Biochemist: The target is UPF0298 protein GK1096 from Geobacillus kaustophilus: MFPKRQGIIVWLHSLKYGKQLRKFGNIHYISKRLKYAVLYCDMEQVDHVMKKLASLPFVKRVEPSYRPFLKLEFESKGEKEKDSPYPLG

The starting minibinder is: SREEIDALVSILFRKAGGDESRLRRILENVDVEFLSPESIESMSKEAAENLISKLEEEVERLQ

The predicted pose of the binder on its target:
Amino acid sequence: MFPKRQGIIVWLHSLKYGKQLRKFGNIHYISKRLKYAVLYCDMEQVDHVMKKLASLPFVKRVEPSYRPFLKLEFESKGEKEKDSPYPLG
Amino acid sequence: SREEIDALVSILFRKAGGDESRLRRILENVDVEFLSPESIESMSKEAAENLISKLEEEVERLQ
């Protein structure tokens, strides 16, 4: 199942203008420590939004989030469904 | 907060050179045992904040 929204990681030269990123999508997080912001937009808008963000002078670089395409199952040593009413079929 | 964790994992993946095996080892070093979407969704607020802090420290260290 592919997500309908794509996360975009926006690296900033400065935090001063970070609120202006709200014009491009829903900002879920701004890291003051690492100077990046996380926003989400529809998959169809990703290319446009990334290009627009990359053109901003306070934006250092823009990259897509790869998390939805990563099958990280580090909980595999224990299926945490023991409290689940759904047995394996 | 779930989106925050997802973003940090993606950042670490890039720092691992796009190698899932290296990413897995990095995440194991920061005691990340539960990264499924279901586990992240069920996480307490305090646990999620702790995980985010650990992930941010790892990102900073790998710079």

All structures and binding outcomes here are computed, with no measurements behind them.

Does S10T/F34E/I40V compromise binding relative to the starting design?

Structural biologist: No, it is predicted to match it, so the start stays. Threonine keeps the serine's hydrogen bond to the backbone of target Y66 and adds packing on target I9. As the pose shifts, binder residue 34 moves from target E75 to K71, while the valine only grazes target F69.

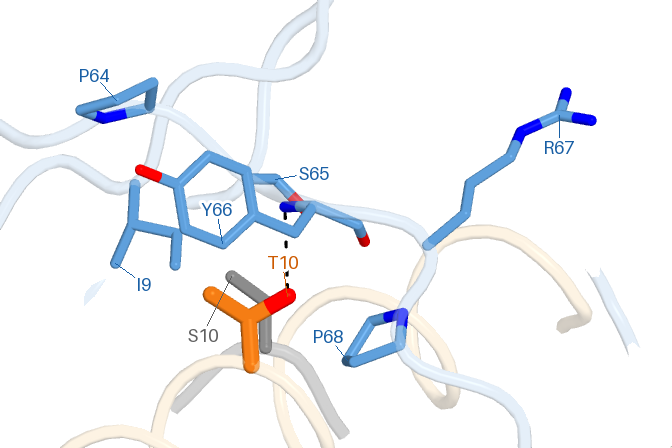
S10T near target I9, S65 and Y66, with the old side chain gray, the new one orange and target residues blue. Each close-up shows one of several predicted models, with close polar atoms joined by dashes; the discussion ignores those that don't recur across predictions.

Biochemist: Predict the consequence of A7Y for target engagement.

Structural biologist: Weaker engagement is expected. This alanine in the binder's first helix sits against target strand residues I9 and V38. Tyrosine yields no reliable pose, suggesting there is no room for a ring.

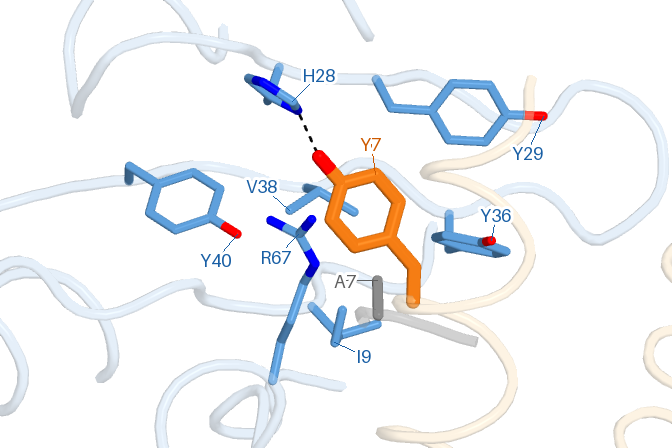
A7Y beside target I9 and V38.

Biochemist: Is the interaction likely to be reinforced by I11Y?

Structural biologist: No, the prediction is that it's undermined. The isoleucine nestles among target I9, W11 and Y36, and with tyrosine the binder cannot be placed reliably. That hydrophobic patch probably suits a smaller, wholly nonpolar side chain.

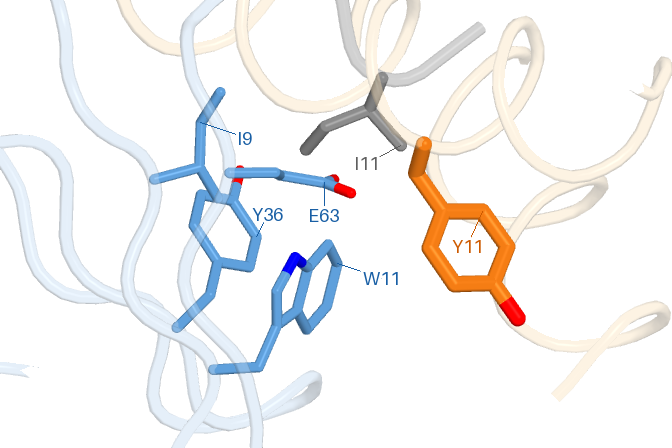
I11Y among target I9, W11 and Y36.

Biochemist: How does D6I/E28K/S39M fare against the best design so far?

Structural biologist: About equally in the predictions, so it isn't kept. The pose shifts, and binder residue 6 trades its salt bridge with target R67 for packing on F69. Binder residue 28 leaves target F74 to pair with D83, and the methionine finds no lasting partner.

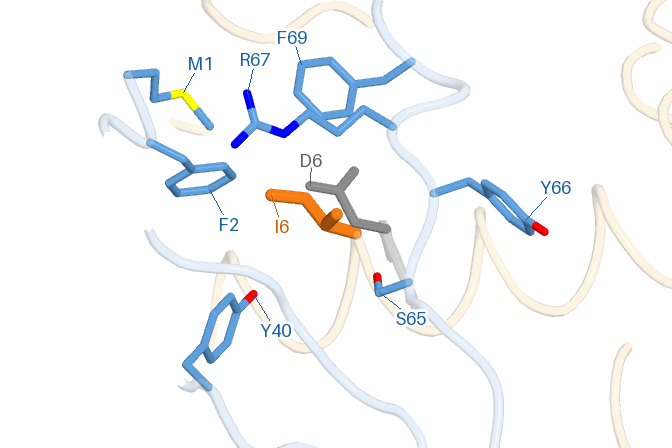
D6I near target R67 and F69.

Biochemist: Does S36K strengthen the binder's hold?

Structural biologist: No, predicted binding gets slightly weaker. This binder loop position keeps its contact with target E75 and adds F74, so the local contacts don't explain the dip.

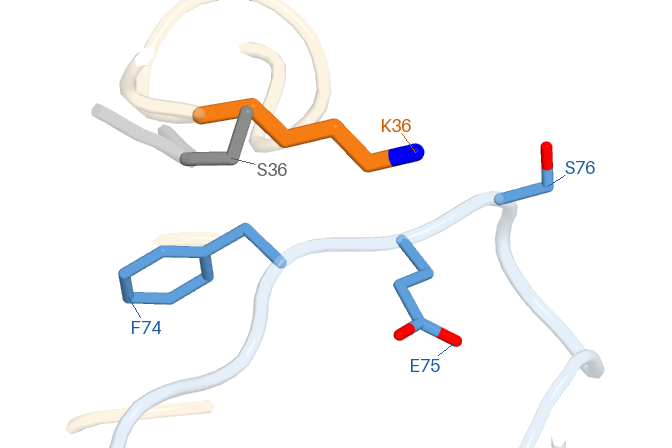
S36K near target F74 and E75, with the old binder laid onto the new pose.

Biochemist: Does E57S compromise binding?

Structural biologist: No, it's a slight predicted improvement, and it is carried forward. The glutamate, in the binder's fourth helix, only brushes target R33, whereas serine hydrogen-bonds to it. The shorter side chain may place its oxygen better.

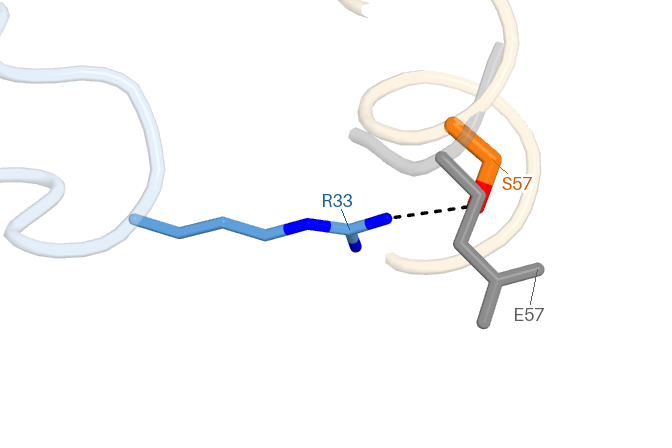
E57S beside target R33.

Biochemist: With that in place, predict the consequence of E20W.

Structural biologist: Engagement is computed to weaken. The glutamate, in the binder's second helix, hydrogen-bonds to the backbone of target K71. Tryptophan instead spreads over target P68, K71, L72 and E75, but the pose shifts, parting binder A7 from target I9 and binder D6 from target R67. Its bulk may disturb the first helix's seating.

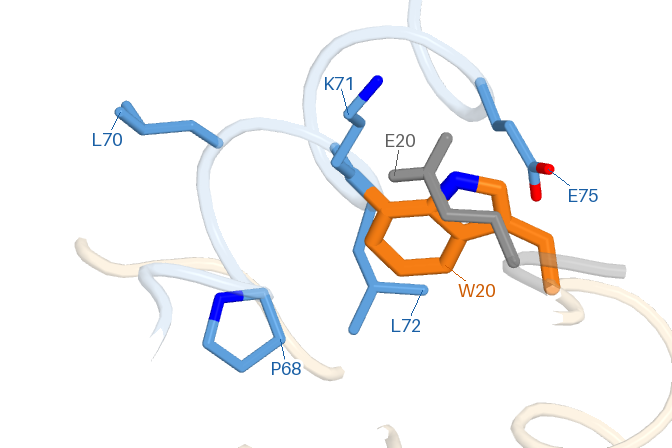
E20W among target P68, K71, L72 and E75.

Biochemist: Is V9W likely to reinforce the interaction?

Structural biologist: No, it is predicted to undermine it slightly. The valine rests on target R67, while tryptophan lies on P68. The binder shifts and its F13 loses target Y66 and L70, perhaps the price of accommodating the large ring.

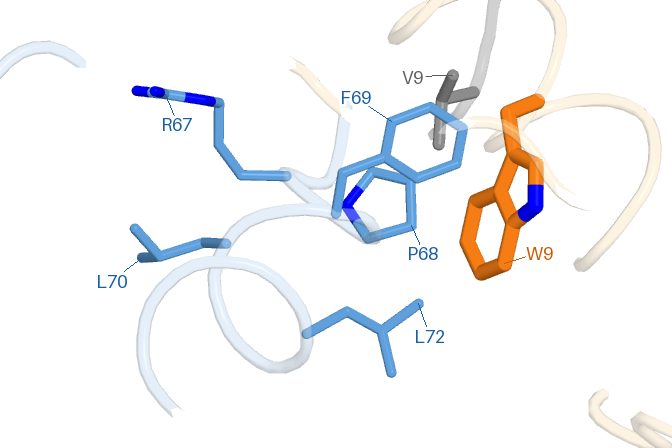
V9W near target R67 and P68.

Biochemist: How does D6E fare?

Structural biologist: About equally, by prediction, so aspartate stays. In a shifted pose, the salt bridge to target R67 gives way to a hydrogen bond with target Y40 and packing on F69, apparently an even trade.

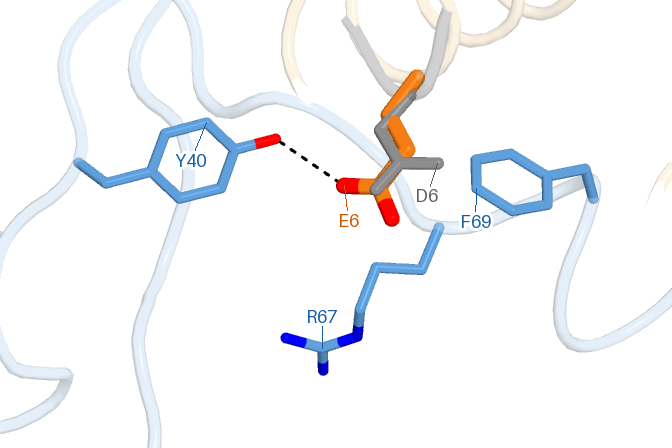
D6E among target Y40, R67 and F69.

Biochemist: Does D31E strengthen the hold on the target?

Structural biologist: No, modelled binding stays roughly where it is, and the swap is dropped. Neither acid makes a lasting target contact from this binder loop.

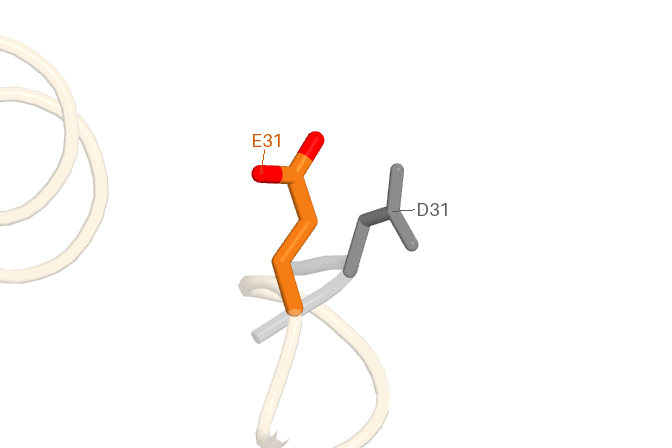
D31E, with the old binder laid onto the new pose and no target residue close enough to draw.

Biochemist: Does R24L compromise binding?

Structural biologist: No, it's a predicted match, so arginine stays. From the binder's second helix, arginine leans on target F74, and leucine also reaches L72 and E73. The broader contact brings no evident benefit.

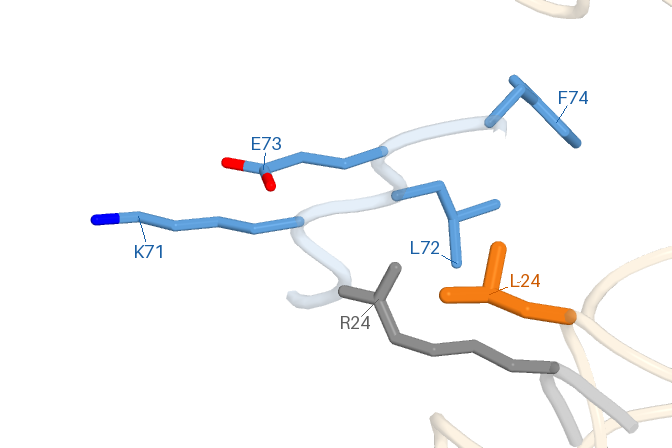
R24L near target L72, E73 and F74.

Biochemist: Predict what S10E/F13K/E60K does to engagement.

Structural biologist: No real change is expected, and none of it is kept. In a shifted pose, binder residue 10 hydrogen-bonds to target S65 instead of the Y66 backbone. Binder K13 retains target Y66 but loses L70, and binder K60 retains target L34 but, with its charge reversed, loses the R33 salt bridge.

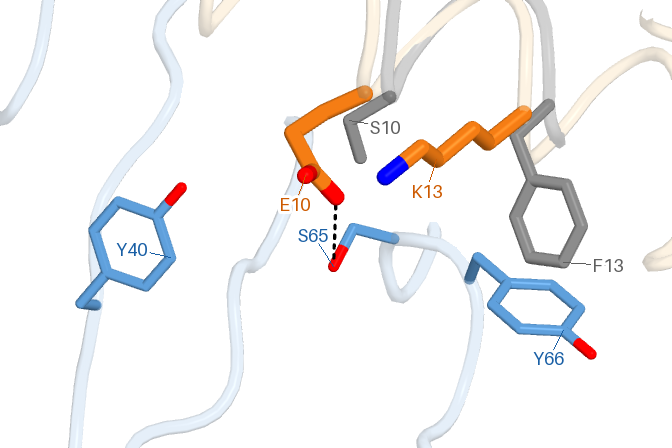
S10E/F13K near target S65 and Y66, with the old binder laid onto the new pose.

Biochemist: Is the interaction likely to be reinforced by D6I/L8A/S36N?

Structural biologist: Yes, greatly, according to the prediction, and this becomes the best design so far. The isoleucine packs against target R67 and L70, and as the pose shifts, binder E3 takes over the salt bridge to R67. Alanine largely gives up the leucine's contact with target Y36, and asparagine only skims target L70. No single swap can take the credit, particularly as D6I also appears in an earlier, neutral design.

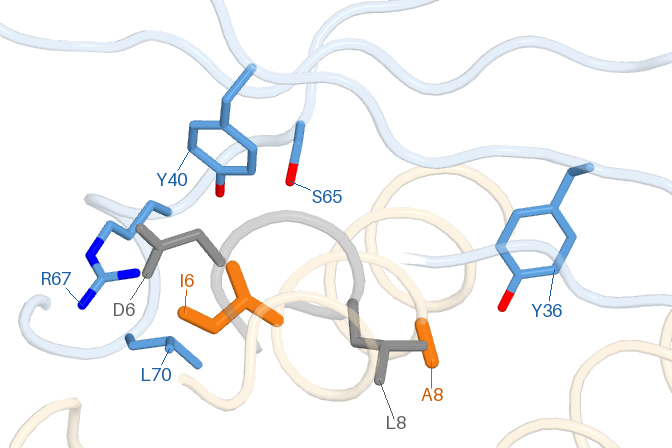
D6I/L8A near target Y36, R67 and L70.

Biochemist: How does E20V fare against that design?

Structural biologist: About equally in the predictions, so glutamate stays. The pose moves, but both side chains lie against target L72, suggesting that the charge matters little here.

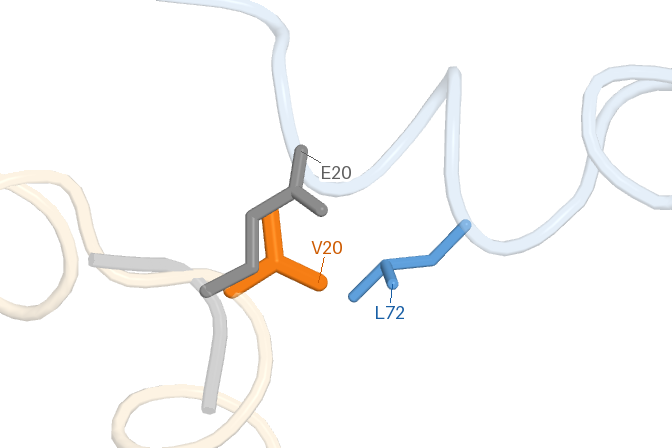
E20V beside target L72.

Biochemist: Does E3P strengthen the binder's hold?

Structural biologist: Yes, predicted binding strengthens, and the swap is carried forward. Proline keeps the packing on target H28 and Y40 but gives up the salt bridge to target R67, so contacts alone don't explain the gain. Proline often suits a helix's first turn, and may steady this end of the binder.

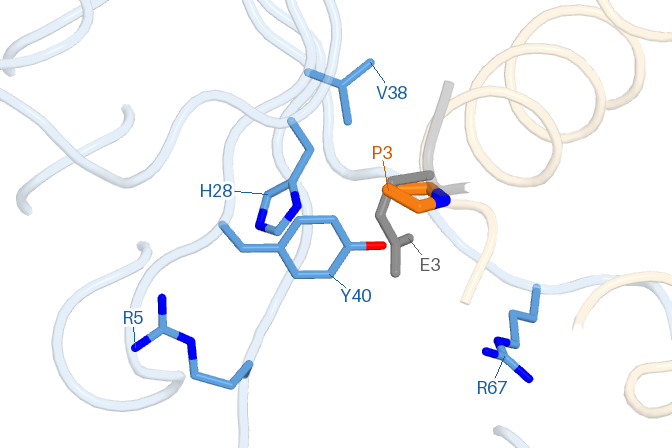
E3P near target H28, Y40 and R67.

Biochemist: Does S53D compromise binding relative to the best design so far?

Structural biologist: No, it is computed to match it, so serine stays. The pose shifts, but both residues make a backbone hydrogen bond with target R33, which may explain why the side chain matters little.

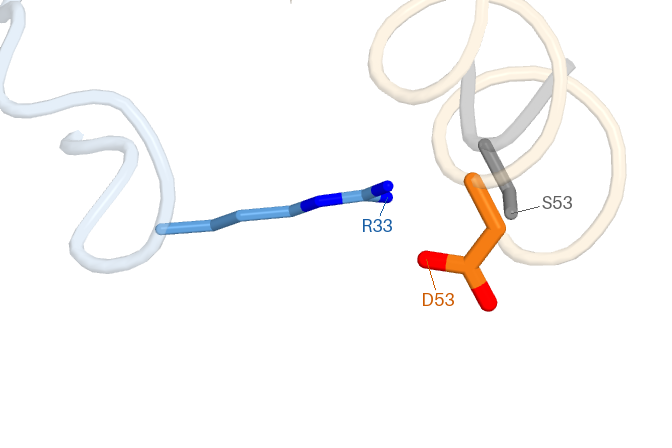
S53D beside target R33.

Biochemist: Predict the consequence of E4M/I6W/P37K.

Structural biologist: Engagement is expected to stay level, and the swaps aren't adopted. Methionine lies on target Y29 as glutamate does. In the shifted pose, tryptophan keeps target R67 but loses F69, while lysine gives up the proline's contact with target E73 and hardly reaches R67.

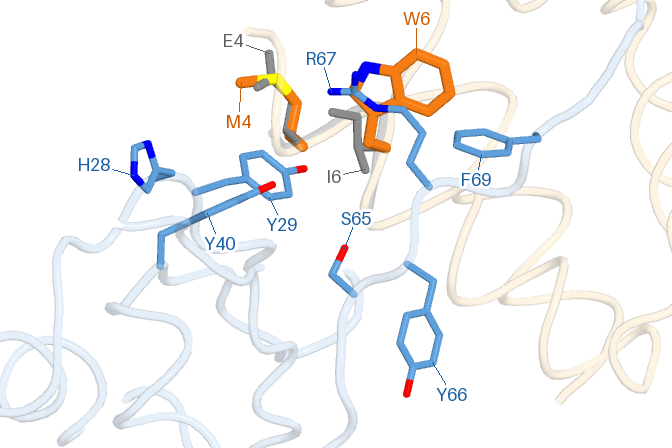
E4M/I6W near target Y29, R67 and F69.

Biochemist: Is A7S/F13R/E56L likely to reinforce the interaction?

Structural biologist: No, it is predicted to undermine it severely, and no dependable pose emerges. Serine brings polarity to the alanine's site on target I9 and V38, and arginine replaces a ring resting on target P68. Leucine cannot make the glutamate's hydrogen bonds to target Y29, S31 and Y36. Any of these could contribute.

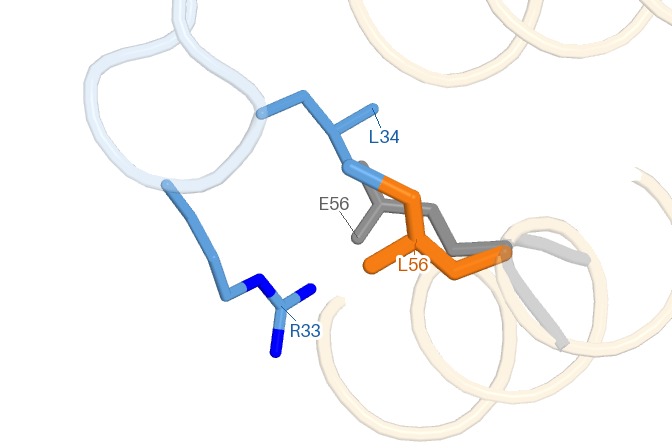
E56L near target R33 and L34, with the old binder laid onto the new pose.

Biochemist: Briefly, how does E60D fare?

Structural biologist: About equally, as modelled, so glutamate stays. Despite a shift in pose, the shorter acid preserves the salt bridge with target R33 and the packing on L34.

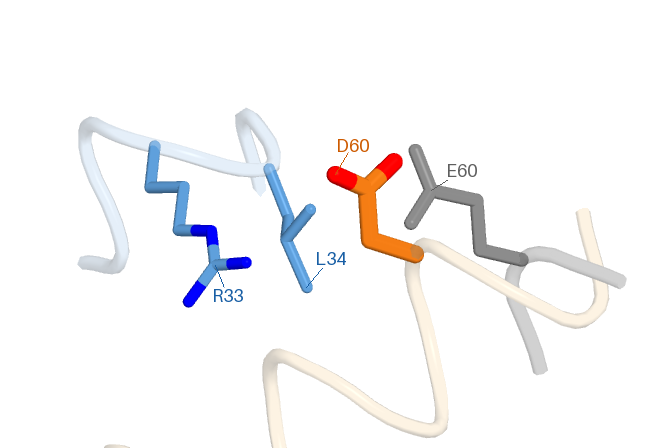
E60D beside target R33 and L34.

Biochemist: Which design is best overall?

Structural biologist: The one carrying E3P/D6I/L8A/S36N/E57S, predicted to bind far better than the start, with a confidently modelled interface: SRPEIIAAVSILFRKAGGDESRLRRILENVDVEFLNPESIESMSKEAAENLISKLESEVERLQ

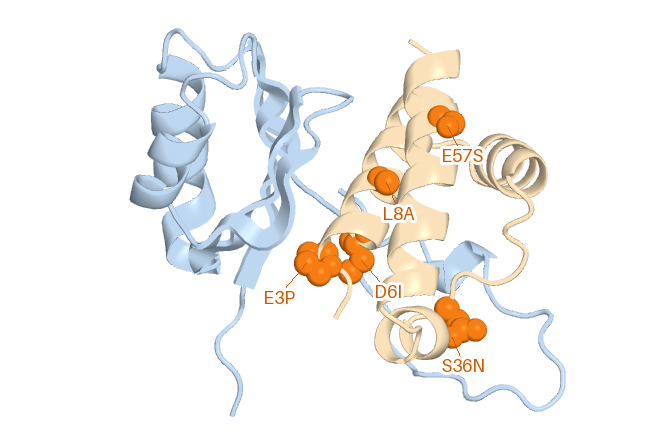
The whole final complex, with the target pale blue, the binder pale orange and side chains that differ from the start as orange spheres.

Biochemist: What does this target want from a binder?

Structural biologist: The predictions favor a first helix with a closely fitting nonpolar face: small A7 against target I9 and V38, and aliphatic I11 against target I9, W11 and Y36. They also favor binder P3 against target H28 and Y40, and binder I6 against target R67 and F69, though that gain appears only together with L8A/S36N. Along the same helix, binder S10 hydrogen-bonds to the backbone of target Y66, and binder R14 pairs with target E63.

The favored fourth helix offers polar partners. Binder E56 hydrogen-bonds to target Y29, S31 and Y36, although its contribution is never isolated, and binder S57 helps slightly at target R33. The salt bridge from binder E60 looks more dispensable.

The predictions argue against tyrosine at binder position 7 or 11, tryptophan at 20, and especially the combination A7S/F13R/E56L. More mildly, they disfavor tryptophan at 9 and lysine at 36. Preserving the fit on the target's strands appears to matter more than adding bulk against its long loop.